# Mutating a minibinder against UPF0201 protein EYP68_01055

The target is UPF0201 protein EYP68_01055 from a Thermoproteota archaeon.

Target sequence: MSEDRFEVEVETPLYPTESKDAVIRAILNIVPAEIEEIKMIEGNPPLLLLKKRGHEALMKIHHLLRRERILDTARDMLIFSMKRSGMMTLLLHKQAAYLGELRLCTSEEESPLGAIKVRLTFKGDVSLFLDWLTPKTVSGRVQKEVKISELIESKISEGYS

Starting binder: SREERRALLLEYRRRIEAAFDEVERELRAKIAESGSERARVELRALRRRRRGFLRWVEERLRR

Predicted starting complex, target first:
Amino acid sequence: MSEDRFEVEVETPLYPTESKDAVIRAILNIVPAEIEEIKMIEGNPPLLLLKKRGHEALMKIHHLLRRERILDTARDMLIFSMKRSGMMTLLLHKQAAYLGELRLCTSEEESPLGAIKVRLTFKGDVSLFLDWLTPKTVSGRVQKEVKISELIESKISEGYS
Amino acid sequence: SREERRALLLEYRRRIEAAFDEVERELRAKIAESGSERARVELRALRRRRRGFLRWVEERLRR
Repeated sequence: MSEDRFEVEVETPLYPTESKDAVIRAILNIVPAEIEEIKMIEGNPPLLLLKKRGHEALMKIHHLLRRERILDTARDMLIFSMKRSGMMTLLLHKQAAYLGELRLCTSEEESPLGAIKVRLTFKGDVSLFLDWLTPKTVSGRVQKEVKISELIESKISEGYS
Repeated sequence: SREERRALLLEYRRRIEAAFDEVERELRAKIAESGSERARVELRALRRRRRGFLRWVEERLRR
């Protein structure tokens, strides 16, 4: 394990019409954490924020992307967001997350009480990271899947040349 | 299970609708007291979020 190569930041608004416990449930269905790790940032509306390091923080997302059969869509979103803002980002439907589902949104307004925003950072070969998390598929089948051990053992300094 | 997820969704709807009712009452009271334009804008936004939430619930229940 390269302990600090992976960073995950989760952010979502807490509207007055939502209970904090329900929004925490939605977050925890996506990224494992202790409740105490989720911080509330004052605002109108307030924001719930979770920041985690390590590949373990991504294992629920890794599983859910396959279960929901949305690997290609998620890959496209991560590549698009990286090109637009320099940050790999997924937008998730908050109410679906409350039910334990991972549903991608193309805009924040598709999630009626705000979206869950997940920002991903990886030190190293981003293409290899994408091949691990969101491998390409043909007819719904993953063709080549990078193992987490291969990603962890990959060189940090060779991410771009 | 499917039945358990449906029960969870219906309870979630009940809780959120009750909270919408409460916040809407508060905003209507502010409008009645002072004519607050900020409260009027906020109430319209609240109602849009409520309609979107309920629409999602209805779509989800049909699946």

None of these binders was made or assayed, so all structures and binding effects are computed predictions.

## L8P+R49E

Binder L8, on the first helix, rested against target R25, Y98 and L99, while R49, on the second, lay against target Y15 and L113. This candidate was expected to reduce affinity sharply, leaving the starting design as the running best. No reliable binding arrangement emerged. Proline may have disrupted the helix, though the charge reversal could also have contributed.

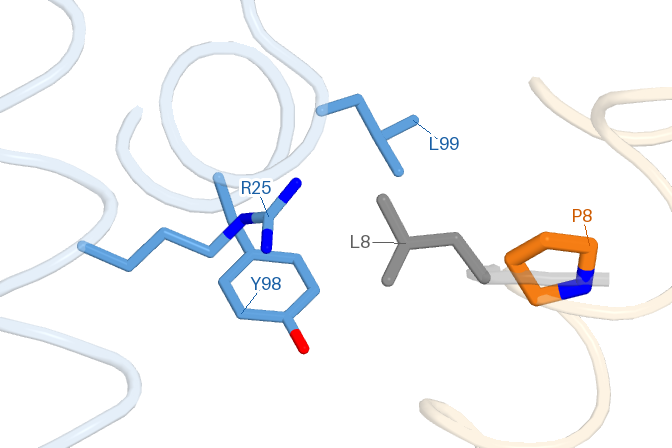
L8P laid onto the earlier design's pose near target R25, Y98 and L99, with the old side chain gray, the new one orange and target residues blue. The close-ups each come from a single predicted structure, whose polar contacts are dashed; the discussion ignores those that don't recur across predictions.

## L8M+G52W

Binder L8 met target R25, Y98 and L99, and G52 only grazed target P112. A large reduction in affinity was predicted. M8 lost Y98, while W52 reached target E109 through P112. Binder R15 and R49 lost their contacts, suggesting that the bulky ring made new contacts at the expense of existing ones.

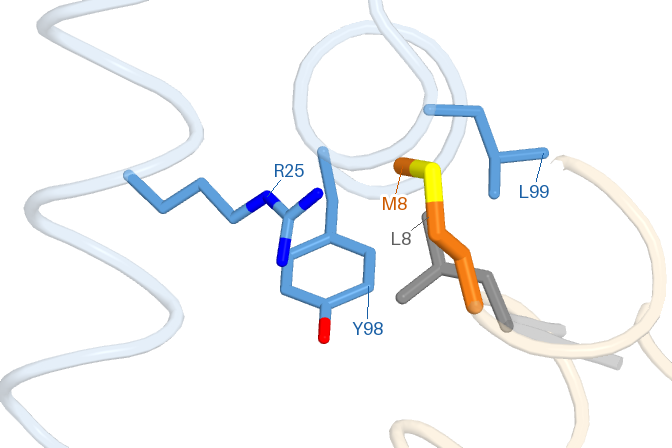
L8M beside target R25, Y98 and L99.

## I16L+W56Q

Binder I16 touched target L113, and W56 covered target H93, Q95 and L99. The pair was expected to reduce affinity greatly. L16 added target E18, but Q56 turned to target P112 and hydrogen-bonded to the E110 backbone. The binder shifted, pulling its L8 off target Y98 and L99, perhaps because the tryptophan had anchored it.

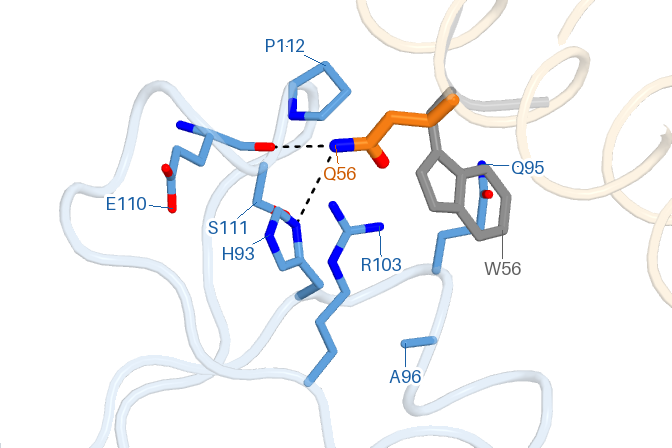
W56Q among target H93, Q95, E110 and P112.

## R15I+A19V

Binder R15 hydrogen-bonded to target S19, and A19 sat against target T17. Predicted affinity fell steeply. I15 merely brushed target S19 and Y98, while V19 contacted target T17 and E18. Isoleucine cannot replace the hydrogen bond, and valine may have crowded the loop.

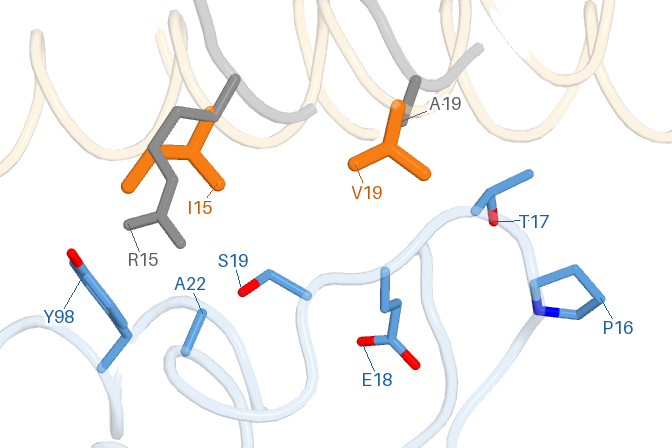
R15I+A19V near target T17, E18, S19 and Y98.

## L9R+F20I

Binder L9 leaned on target L99, and F20 on target T17 and L113. These mutations were expected to reduce affinity severely, and the binder could not be placed with confidence. Putting a charge against leucine and removing an aromatic ring were both plausible causes.

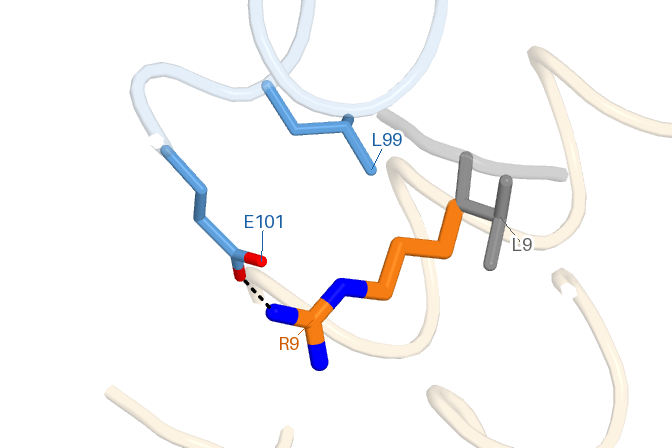
L9R beside target L99 and E101.

## Y12S+R49E

Binder Y12 lay against target Q95 and Y98, and R49 against target Y15 and L113. The prediction was a major reduction in affinity, with no dependable bound structure. Serine would leave much of the tyrosine's space empty, and glutamate may have suited its nonpolar neighbors poorly.

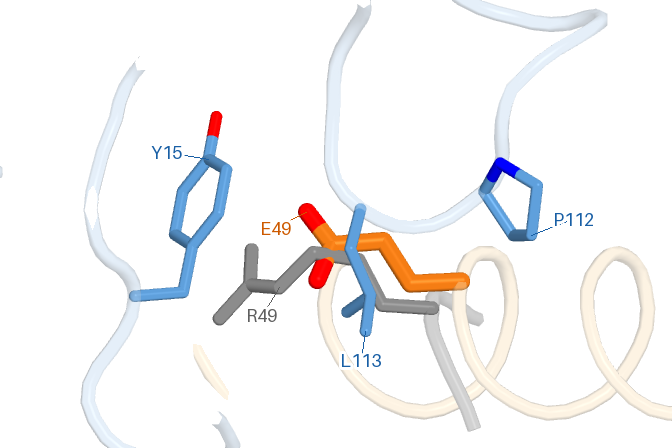
R49E near target Y15, P112 and L113.

## L8K+R49W

Binder L8 contacted target R25, Y98 and L99, while R49 contacted target Y15 and L113. Affinity was expected to drop substantially, and the modelled placement was uncertain. Lysine may have been repelled by R25, or tryptophan may have been too bulky.

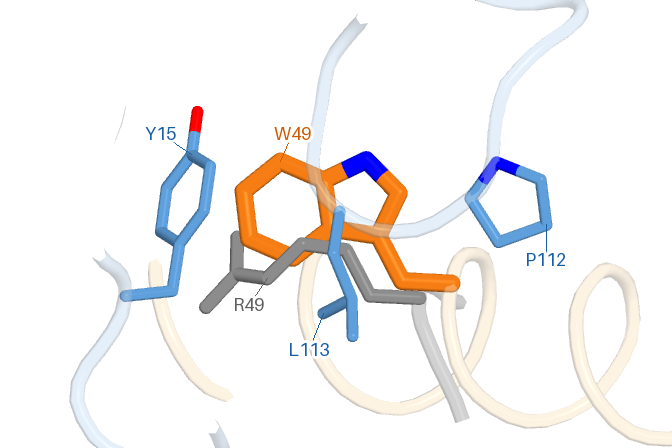
R49W near target Y15, P112 and L113.

## R5T+W56H

Binder R5 formed a salt bridge with target E101, and W56 spanned target H93, Q95 and L99. This candidate was expected to reduce affinity markedly, and it gave no trustworthy complex. Threonine cannot form that bridge, and histidine offers less surface than tryptophan, so either could have mattered.

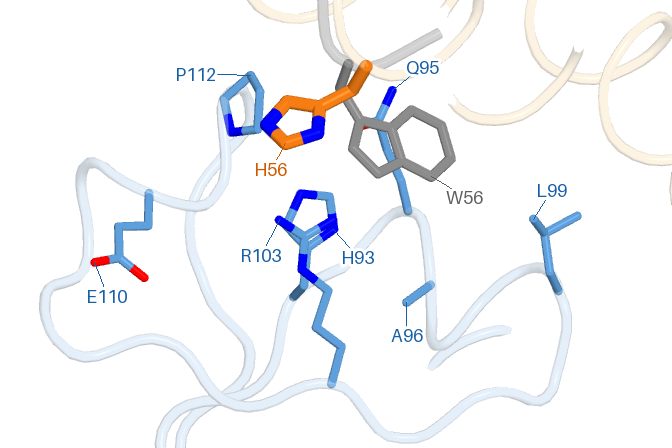
W56H among target H93, Q95, A96 and L99.

## L8Q+R60Q

Binder L8 nestled against target R25, Y98 and L99, while R60 touched target L99 and formed a salt bridge with target E101. A clear reduction in affinity was predicted, though milder than the preceding ones. Q8 only skimmed R25 and L99, and Q60 skimmed target E101 and R103. Losing both nonpolar packing and a charge pair was the likely cost.

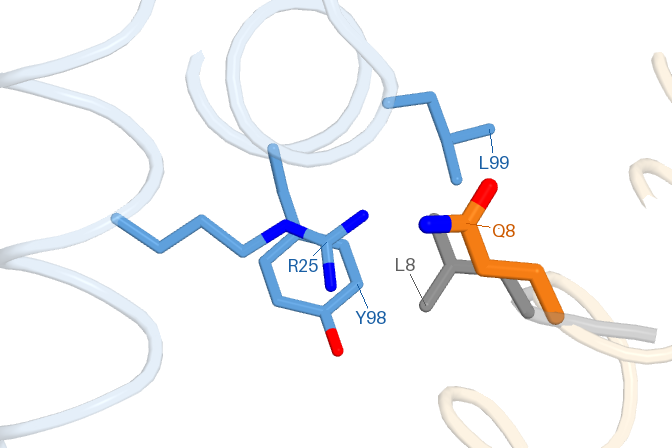
L8Q beside target R25, Y98 and L99.

## F20V+F53Y

Binder F20 rested on target T17 and L113, and F53 on target Q95. Together, the mutations were expected to reduce affinity drastically. No convincing docking was found. Valine may have left a gap, as isoleucine might have earlier, or the added hydroxyl may have fitted badly.

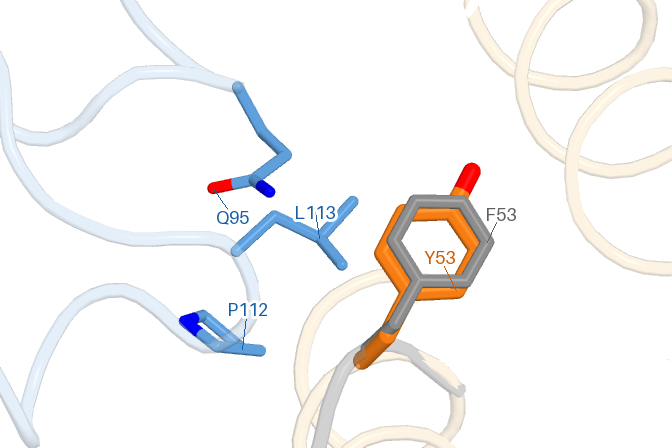
F53Y near target Q95, P112 and L113.

## L9I+V23L

Binder L9 touched target L99, and V23 touched target T17. Predicted affinity was greatly reduced, so the starting design remained the running best. I9 kept L99, while L23 traded T17 for target P16. These modest contact changes did not explain so large an effect.

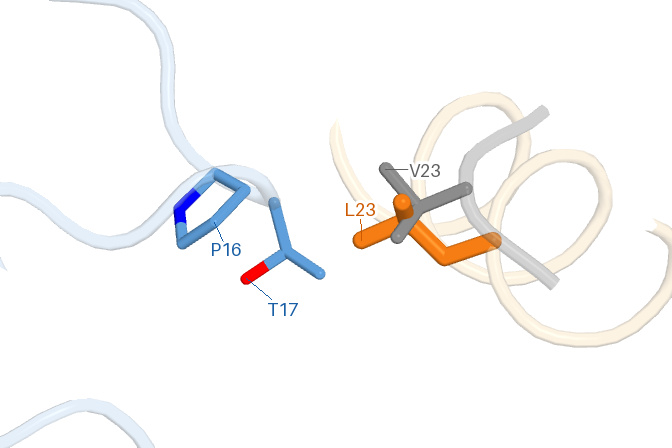
V23L beside target P16 and T17.

## L9V+R49Q

Binder L9 sat against target L99, and R49 against target Y15 and L113. This candidate was expected to enhance affinity and became the running best. V9 and Q49 kept the same partners, while binder I16 moved from target L113 to T17. Neutral glutamine may have suited this patch better than charged or bulky residues, but its effect could not be separated from valine's.

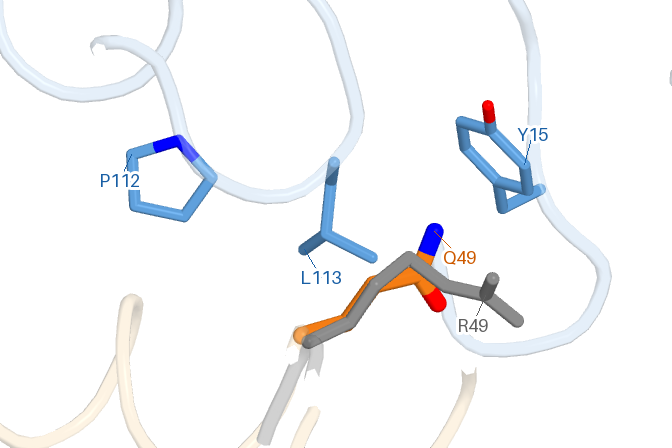
R49Q near target Y15, P112 and L113.

## A19G+L46T

In the new running best, binder A19 contacted target T17, which binder L46 only brushed. Enhanced affinity was predicted, and both mutations were carried forward. G19 and T46 each touched T17 lightly, binder I16 exchanged T17 for target E18, and binder V23 gained target P16. Smaller residues may have let this loop settle better, consistent with the earlier loss involving A19V.

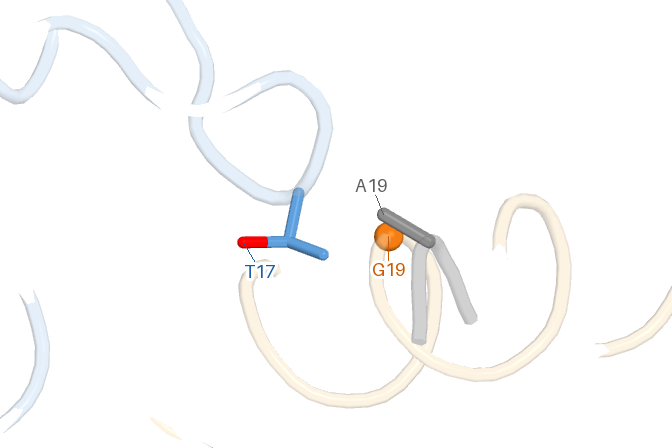
A19G beside target T17.

## R38E+R63H

Binder R38 grazed target N44, and R63 by now sat near the like-charged target R103. Affinity was expected to stay about the same, and the running best was retained. Neither E38 nor H63 made a lasting target contact, suggesting that both positions were peripheral.

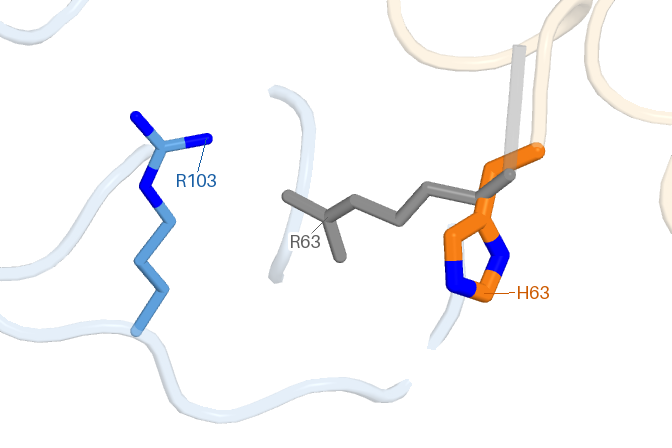
R63H near target R103.

## Y12I+W56F

Binder Y12 packed against target Q95 and Y98, and W56 against target H93, Q95 and L99. The pair was expected to reduce affinity heavily and was not kept. I12 retained only Y98, whereas F56 held all three partners and added target A96. That pointed toward the missing tyrosine, although the smaller ring at 56 could also have contributed.

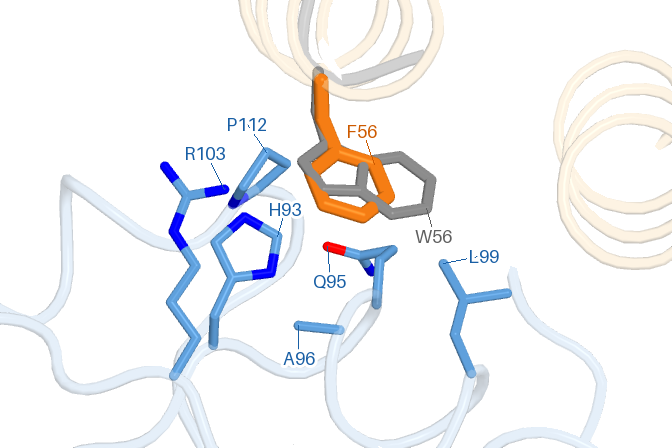
W56F among target H93, Q95, A96 and L99.

## E3A+I16Q

Binder E3 had no persistent target contact, while I16 lay against target E18 and L113. The mutations were expected to enhance affinity, and this candidate became the running best. A3 still made no stable contact. Q16 kept both partners and hydrogen-bonded to the target T17 backbone, and binder Y12 gained a hydrogen bond to target Q95. These bonds probably helped, though I16Q was never tried alone.

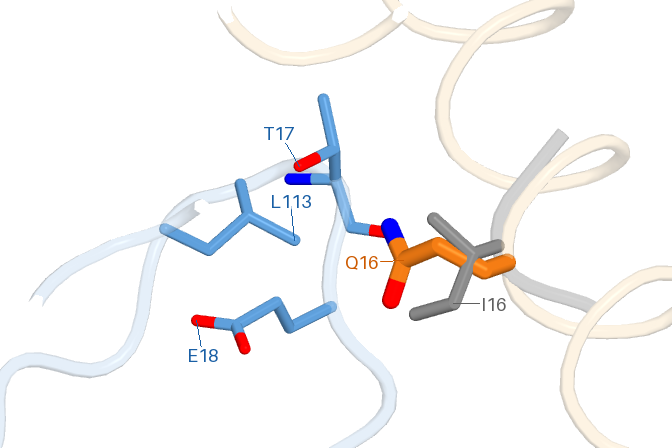
I16Q beside target T17, E18 and L113.

## The resulting design

The best design overall carried E3A+L9V+I16Q+A19G+L46T+R49Q. It was expected to have greatly enhanced affinity over the start, and its interface was modelled with confidence.

Final binder: SRAERRALVLEYRRRQEAGFDEVERELRAKIAESGSERARVELRATRRQRRGFLRWVEERLRR

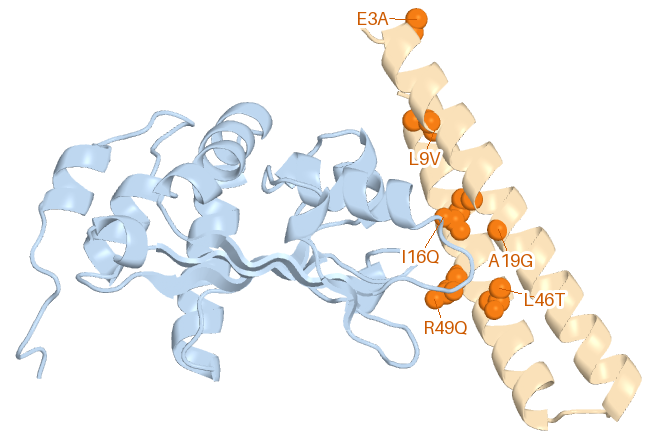
The whole final complex, with the target pale blue, the binder pale orange and side chains that differ from the start as orange spheres.

## What this target wants from a binder

All mutations came in pairs, so preferences at single positions are inferences.

Against target Q95, Y98 and L99, the predictions favored nonpolar and aromatic binder residues: L8, V9, Y12, F53 and W56. Every candidate that replaced L8, Y12 or W56 was expected to reduce affinity.

Along target Y15 to E18 and L113, they favored keeping binder F20 and V23, with small residues at 19 and 46. Glutamine was favored at 16, where it bonded to the target backbone, and at 49, where it packed without a charge.

The favored design also kept two arginines at the interface. Binder R15 hydrogen-bonded to target S19 and Y98 and formed a salt bridge with target D21, while binder R60 paired with target E101.

The predictions argued against proline at binder position 8, lysine or arginine at 8 or 9, and glutamate at 49. They also disfavored added bulk at 19, 23 or 52, tryptophan at 49, and smaller replacements for the aromatic residues at 12, 20 and 56.